Designing a nanobody against a DUF721 protein

The target is a DUF721 domain-containing protein from a Saprospirales bacterium, or possibly one domain of it.

Target sequence: MFHKKYNDRKISEVLDEFIQKNKRIQIHHELKLIQDAWKSEMGDMINGYTSKFFIKHGKLEITLTSAPLRAELSMSKPKVIKLLNEKIGYHIIKEIVLR

Starting nanobody: QVQLVESGGGLVQAGGSLRLSCAASGRTSSLRAMGWFRQAPGKEREIVGAIYLKIDLTYYADSVRGRVTISRDYAQNTVYLQMNSLKPEDTAVYYCAAKRSSGGFDSSRPSGIDYWGQGTQVTVSS

Backbone model:
């Protein structure tokens, strides 16, 4: 049957795999935009304390190696969200969690 | 062009307090960050702390953390450095600094600073 190889898998399984791959590509792209904006806006000192970014459903997790910096940034989260989204040009970030 | 003028320096006993002021004039709307550096005799100029004007983020060097506070007035033309629990090792010339570019100050290198004040001497006696 000349179509069996193309139809061995359910269409829903192929669509799910395609959707998951595109989500991973989108997340990677969003992280690059966020990291570039952070690097550009925060300067060398703050970037030296920044080790890791993660984003899911608009919730940006930033890992900082300085507890004092983490405390200061916690008081400025709304302004940081606005600054980063404006630099990026999209409203990607809805919430920041500092770890 | 921006001019920065520091004031409030002087002689104080250990354990005392001082408040430094930095008045900015000229094209101050272009500024993105302001801060304080200090330089003791024979030493390199080092950051004390900074304020990132767009997000009101303050940051302090570890050597002074908990003892200093940076604030500014409503018009953002003057930045203050409140120093408490002063020690003889805090003796230095204190400089106001400002930059127009995004981002913060380099903690160990004054490159990238667009404007410097003339400095004000702080002397802490034992």
């Amino acid at each position: 049957m000349f179509h069996k190889k193309y139809n061995d898998r359910k269409i829903s399984e192929v669509l799910d795999e395609f959707i998951q791959k595109n989500k991973r590509i989108q997340i990677h792209h969003e992280l690059k935009l966020i990291q570039d904006a952070w690097k550009s806006e925060m300067g060398d000192m703050i970037n030296g304390y920044t080790s890791k970014f993660f984003i899911k459903h608009g919730k940006l997790e930033i890992t900082l190696t300085s507890a004092p910096l983490r405390a200061e940034l916690s008081m400025s989260k709304p302004k940081v969200i606005k600054l980063l989204n404006e630099k990026i040009g999209y409203h990607i970030i809805k919430e920041i969690v500092l770890r | 062009q921006v001019q920065l003028v520091e004031s409030g320096g002087g002689l104080v006993q250990a354990g005392g307090s001082l408040r430094l002021s930095c008045a900015a004039s000229g094209r101050t709307s272009s500024l993105r960050a302001m801060g304080w550096f200090r330089q003791a005799p024979g030493k390199e100029r080092e950051i004390v702390g900074a304020i990132y004007l767009k997000i009101d983020l303050t940051y302090y060097a570890d050597s002074v953390r908990g003892r200093v506070t940076i604030s500014r007035d409503y018009a953002q033309n003057t930045v203050y450095l409140q120093m408490n629990s002063l020690k003889p090792e805090d003796t230095a010339v204190y400089y106001c600094a400002a930059k127009r570019s995004s981002g913060g100050f380099d903690s160990s290198r004054p490159s990238g600073i667009d404007y410097w004040g003339q400095g004000t001497q702080v002397t802490v006696s034992s």

The site is mostly helical. Target M42, M45, I46, L69, L73, V80 and L83 supply hydrophobic surface, while E41, D44, E72 and K79 supply charges. Numbering is sequential along each chain, not by an antibody scheme. All structures and binding effects here are computed, not measured.

The nanobody starts out gripping mainly through CDR2, where I55 and L57 meet hydrophobic residues and D56 forms a salt bridge with target K79. Its CDR3 adds hydrogen bonds to target E41 and M42. Each candidate is made from and compared with the working design, the best so far.

1. Swapped into the working design, G103→K impairs predicted binding. The CDR3 glycine makes a backbone-to-backbone hydrogen bond with target E41, whereas the mutant has no reliable pose. The loop may need glycine's flexibility or small size here, and the mutation is dropped.

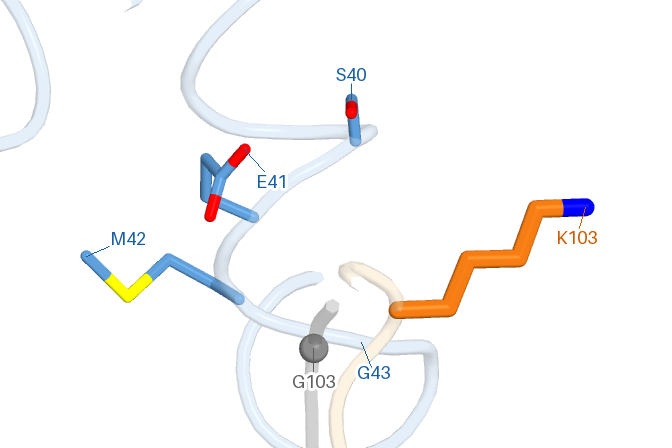
G103→K overlaid on the earlier pose near target E41 and M42, with the old side chain gray, the new orange and target residues blue. These views use one predicted model apiece and draw its polar contacts as dashes; the text counts only contacts that most of the models share.

2. Given L57→K and F105→L, binding is expected to diminish. Binder L57 rests against target E72 and L73, while F105 only grazes M45. The mutant cannot be placed with confidence, so lost hydrophobic packing at 57 is only a plausible cause. Neither mutation is kept.

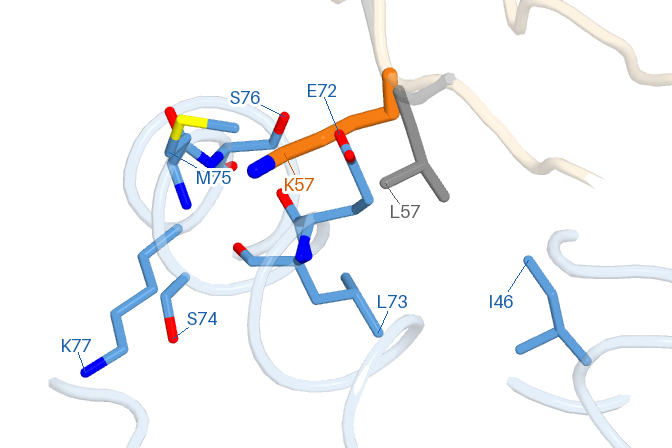
L57→K overlaid on the earlier pose near target E72 and L73.

3. With Y52→F and I55→G in place, predicted binding is far weaker. Binder Y52 contacts target I46, and I55 nestles among M42, K79, V80 and L83. No dependable pose emerges. Glycine probably leaves that pocket empty, though the lost tyrosine hydroxyl could also matter. The starting design stands.

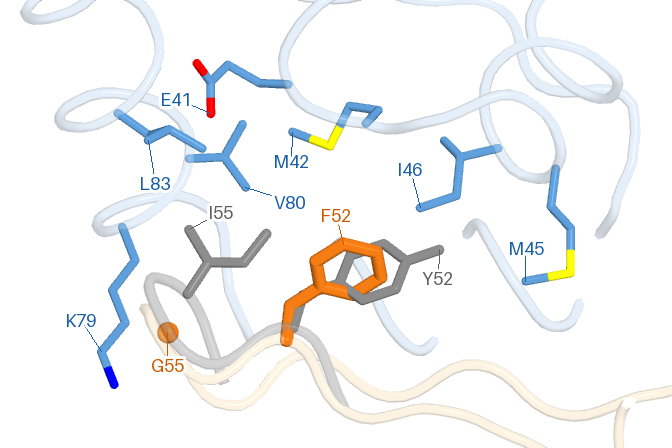
Y52→F and I55→G overlaid on the earlier pose near target M42, I46, V80 and L83.

4. For S102→P, the prediction is favorable. Proline gives up serine's hydrogen bond to target E41 but still lies against that residue. Elsewhere, binder I47 loses contact with target M45, and binder D106 moves away from the like-charged target D44. Proline may stiffen CDR3 in a useful shape. This becomes the working design.

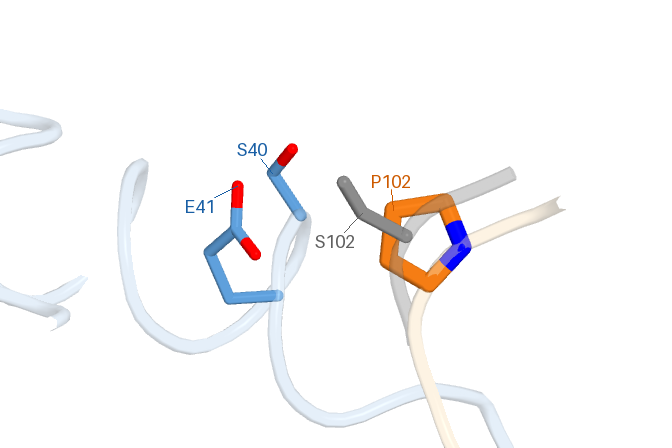
S102→P beside target S40 and E41.

5. T58→H in CDR2 and G104→I in CDR3 strengthen modelled binding. Position 58 loses its hydrogen bond to target E72. Position 104, by now only brushing target M42 and G43, gains a side chain that covers M45 and I46. The new hydrophobic contact may outweigh the lost bond, and both mutations are carried forward.

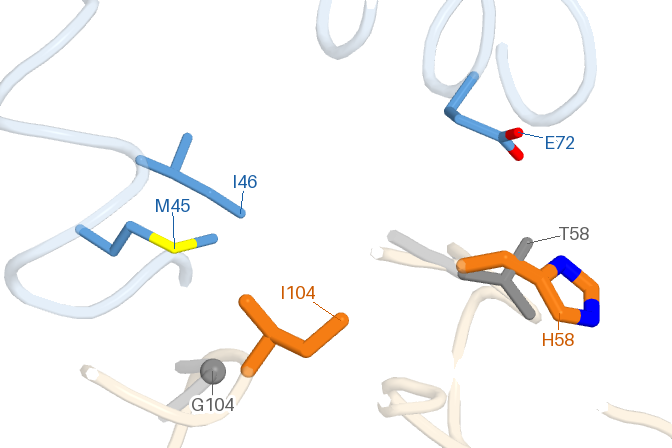
T58→H and G104→I with target M45, I46 and E72.

6. Introduced into the working design, L57→Q and D106→S severely impair predicted binding. Binder D106 is again close to target D44, so removing its charge looks harmless, whereas glutamine replaces a leucine lying against target E72 and L73. That suggests polarity at 57 is costly, but there is no trustworthy pose to check. Both are discarded.

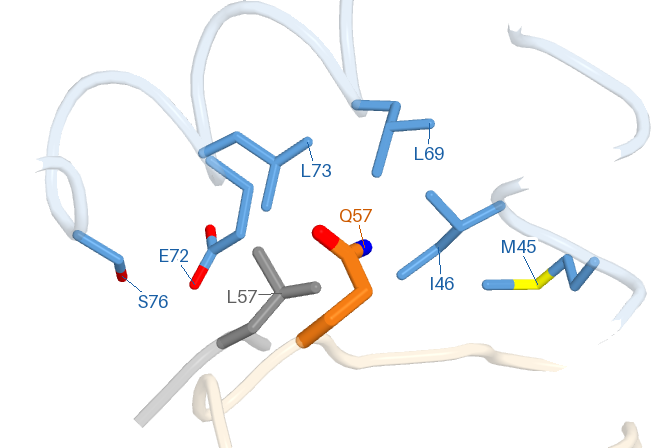
L57→Q near target L69, E72 and L73.

7. Given L57→Y and Y59→F, expected binding is greatly diminished. Binder Y57 retains target E72 and L73 and also reaches I46 and L69, while position 59 touches M45 with either ring. The contacts do not explain the loss, although crowding or the missing hydroxyl at 59 might. The working design stays.

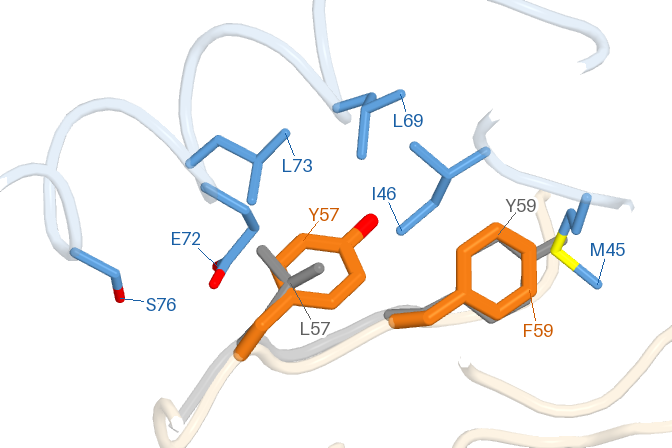
L57→Y and Y59→F among target M45, I46, L69, E72 and L73.

8. With P102→R in place, computed binding is weaker. Arginine keeps the contact with target E41 and adds a salt bridge to it, but also approaches the positive target K87, and binder I55 loses target V80. Repulsion and lost loop rigidity may cost more than the bridge returns, so proline remains.

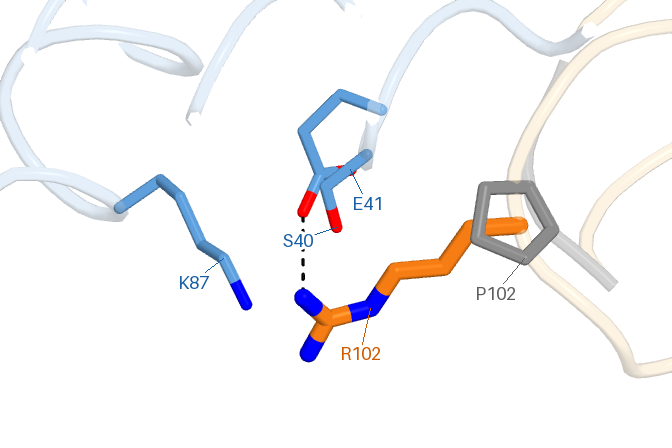
P102→R with target S40, E41 and K87.

9. For H58→A with K99→A, the prediction is unfavorable. Position 58 hardly reaches target E72 before or after, and CDR3 position 99 has no persistent target contact in either form. Direct contacts offer no explanation, and the pair is set aside.

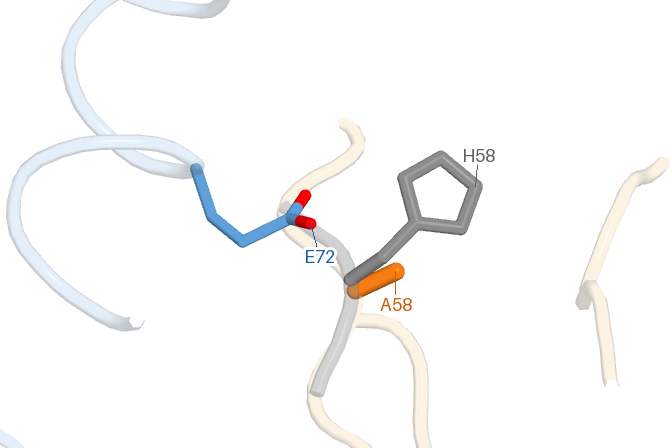
H58→A beside target E72.

10. D106→Y in CDR3 leaves predicted binding about as it is. Tyrosine removes the negative charge near target D44 and settles against M45. Binder P102 gains target S40, but binder Y59 loses M45. The gains and losses may cancel, and D106 is retained.

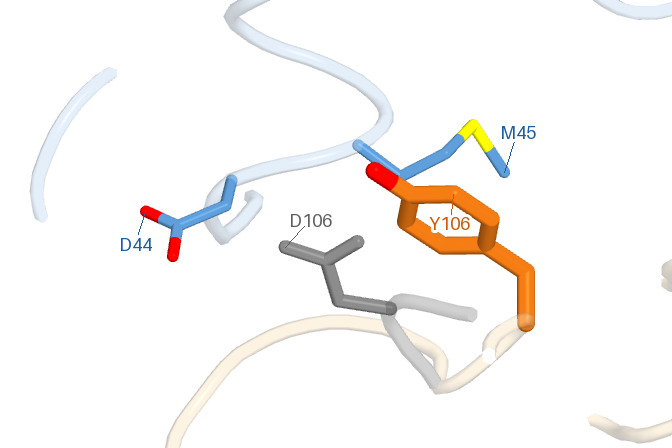
D106→Y beside target D44 and M45.

11. Swapped into the working design, I55→S sharply impairs modelled binding. Isoleucine fills the space among target M42, K79, V80 and L83, with a backbone hydrogen bond to S76. The mutant finds no convincing pose, presumably because serine is too small and polar for this pocket. I55 stays.

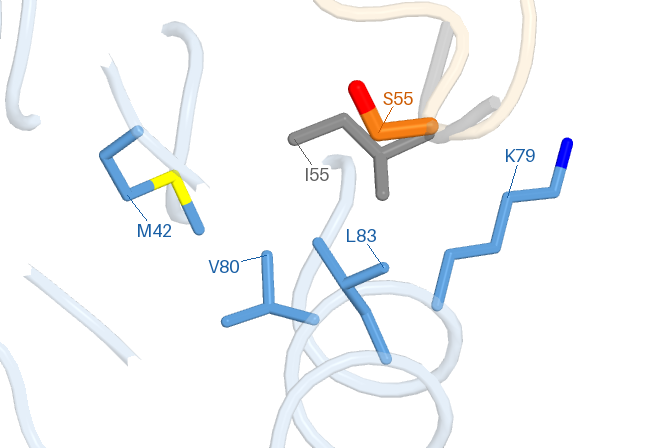
I55→S overlaid on the earlier pose among target M42, K79, V80 and L83.

12. Given I55→W and P102→Y, binding is expected to fall steeply. Large rings replace both the pocket-filling isoleucine and the proline against target E41, and the resulting pose is uncertain. Tryptophan may be too bulky, but its effect cannot be separated from the loss of proline. Neither is adopted.

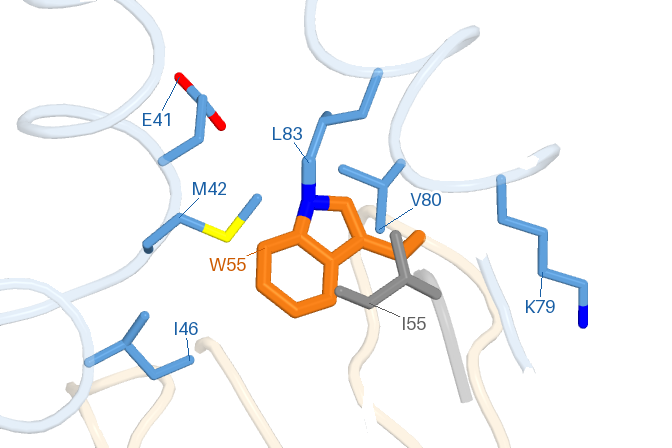
I55→W among target M42, K79, V80 and L83.

13. With Y52→D and H58→T in place, predicted binding is stronger. Restoring threonine recovers the hydrogen bond to target E72. Binder Y52 by now hydrogen-bonds to the backbone of target E41; aspartate makes no lasting contact, and binder R32 in CDR1 takes up that role. Either change could drive the gain, and both enter the working design.

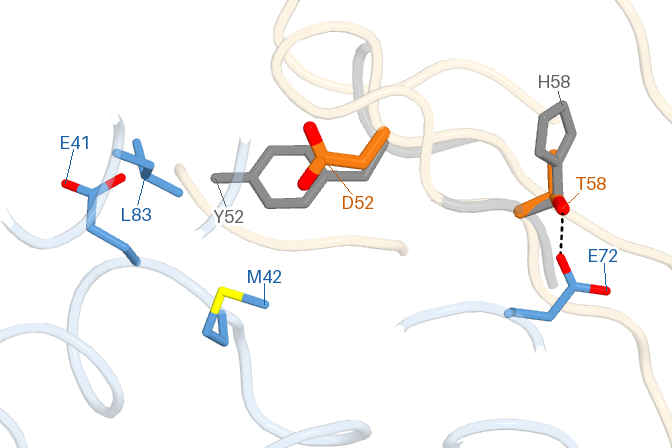
Y52→D and H58→T with target E41, M42 and E72.

14. For I104→L with F105→L, the prediction is favorable. Binder L104 covers target M45 and I46 as isoleucine does, while position 105 loses its faint contact with M45. Binder G103 loses its backbone bond to target E41, and binder D106 moves clear of target D44. Leucine's shape may fit better, though the contacts do not settle the cause. Both mutations are kept.

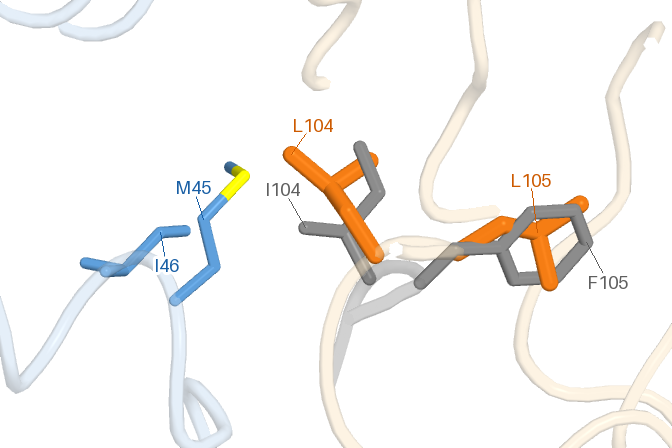
I104→L and F105→L beside target M45 and I46.

15. T58→L in CDR2 and L104→G in CDR3 greatly weaken computed binding. Leucine cannot make threonine's hydrogen bond to target E72, and glycine abandons target M45 and I46, merely skimming M42. Binder Y59 also loses target P68 and L69. Both loops seem to loosen, and the candidate is rejected.

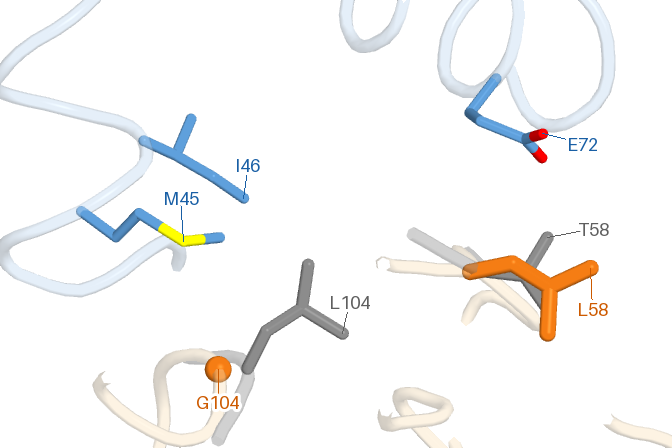
T58→L and L104→G with target M45, I46 and E72.

16. Placed in the working design, L104→V severely impairs predicted binding. Valine holds target M45 but not I46, and binder Y59 again loses target P68 and L69. This single mutation suggests that position 104 needs reach as well as hydrophobicity. Leucine stays.

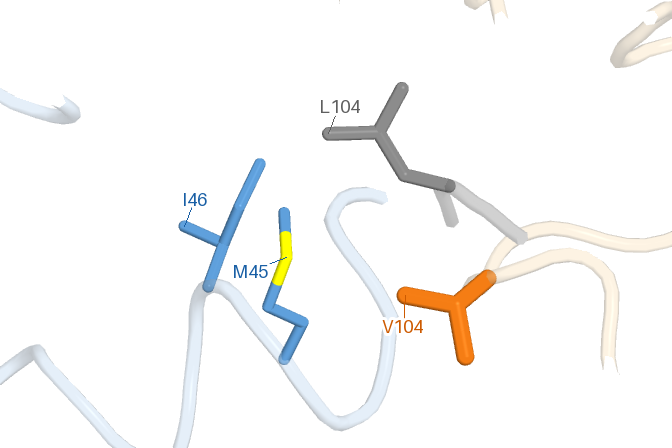
L104→V beside target M45 and I46.

17. Given I55→L and L57→F, expected binding is diminished. Binder L55 keeps all of isoleucine's partners. Binder F57 adds target I46 to E72 and L73, while binder L104 loses I46. The ring may displace a better contact, or leucine may fit the pocket at 55 less snugly. Neither is kept.

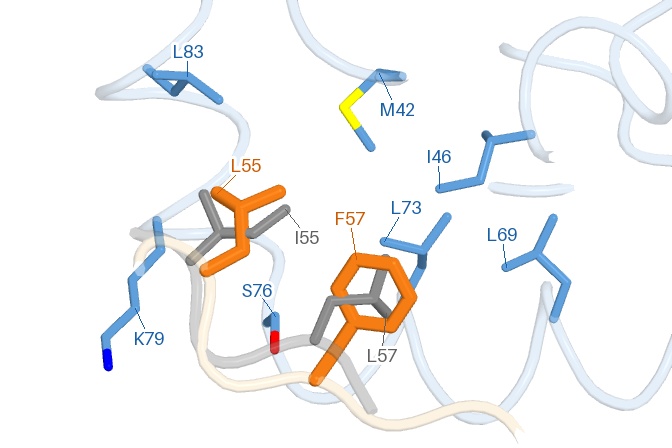
I55→L and L57→F among target M42, I46, L73, K79 and L83.

The best design overall is candidate 14, predicted to bind far better than the start and with a confidently modelled interface. It carries Y52→D, S102→P, G104→L and F105→L.

Final sequence: QVQLVESGGGLVQAGGSLRLSCAASGRTSSLRAMGWFRQAPGKEREIVGAIDLKIDLTYYADSVRGRVTISRDYAQNTVYLQMNSLKPEDTAVYYCAAKRSPGLLDSSRPSGIDYWGQGTQVTVSS

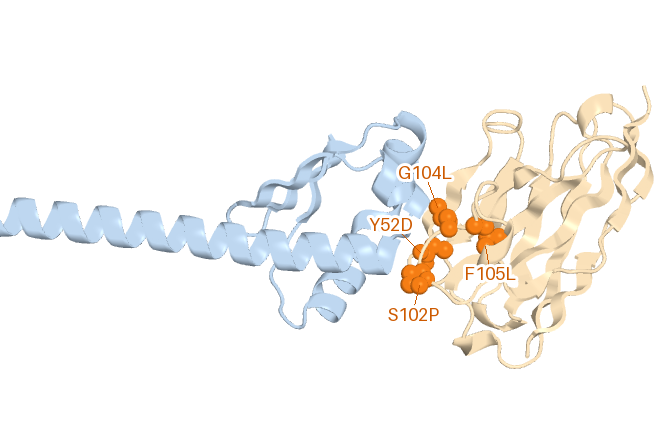
The final complex, with the target pale blue, the binder pale orange and side chains that differ from the start as orange spheres.

The predictions favor medium-sized aliphatic side chains on this target's hydrophobic surface: binder I55 among target M42, V80 and L83, binder L57 against target L73, and binder L104 across target M45 and I46. Binder Y59 extends this cover to target P68 and L69. Single mutations support the choices at 55 and 104, whereas the case for L57 rests on paired ones.

Around that core, the favored design pairs binder R32 with target E41, D56 with target K79 and R109 with target D44, while T58 hydrogen-bonds to target E72. In CDR3, the predictions prefer proline at 102 and glycine at 103, perhaps for loop shape, over positive side chains. They argue against small residues at 55 and 104 and, less certainly, against bulk at 55 and polar or aromatic residues at 57. An added contact or salt bridge is no assurance of better predicted binding, particularly when existing packing is lost along the way.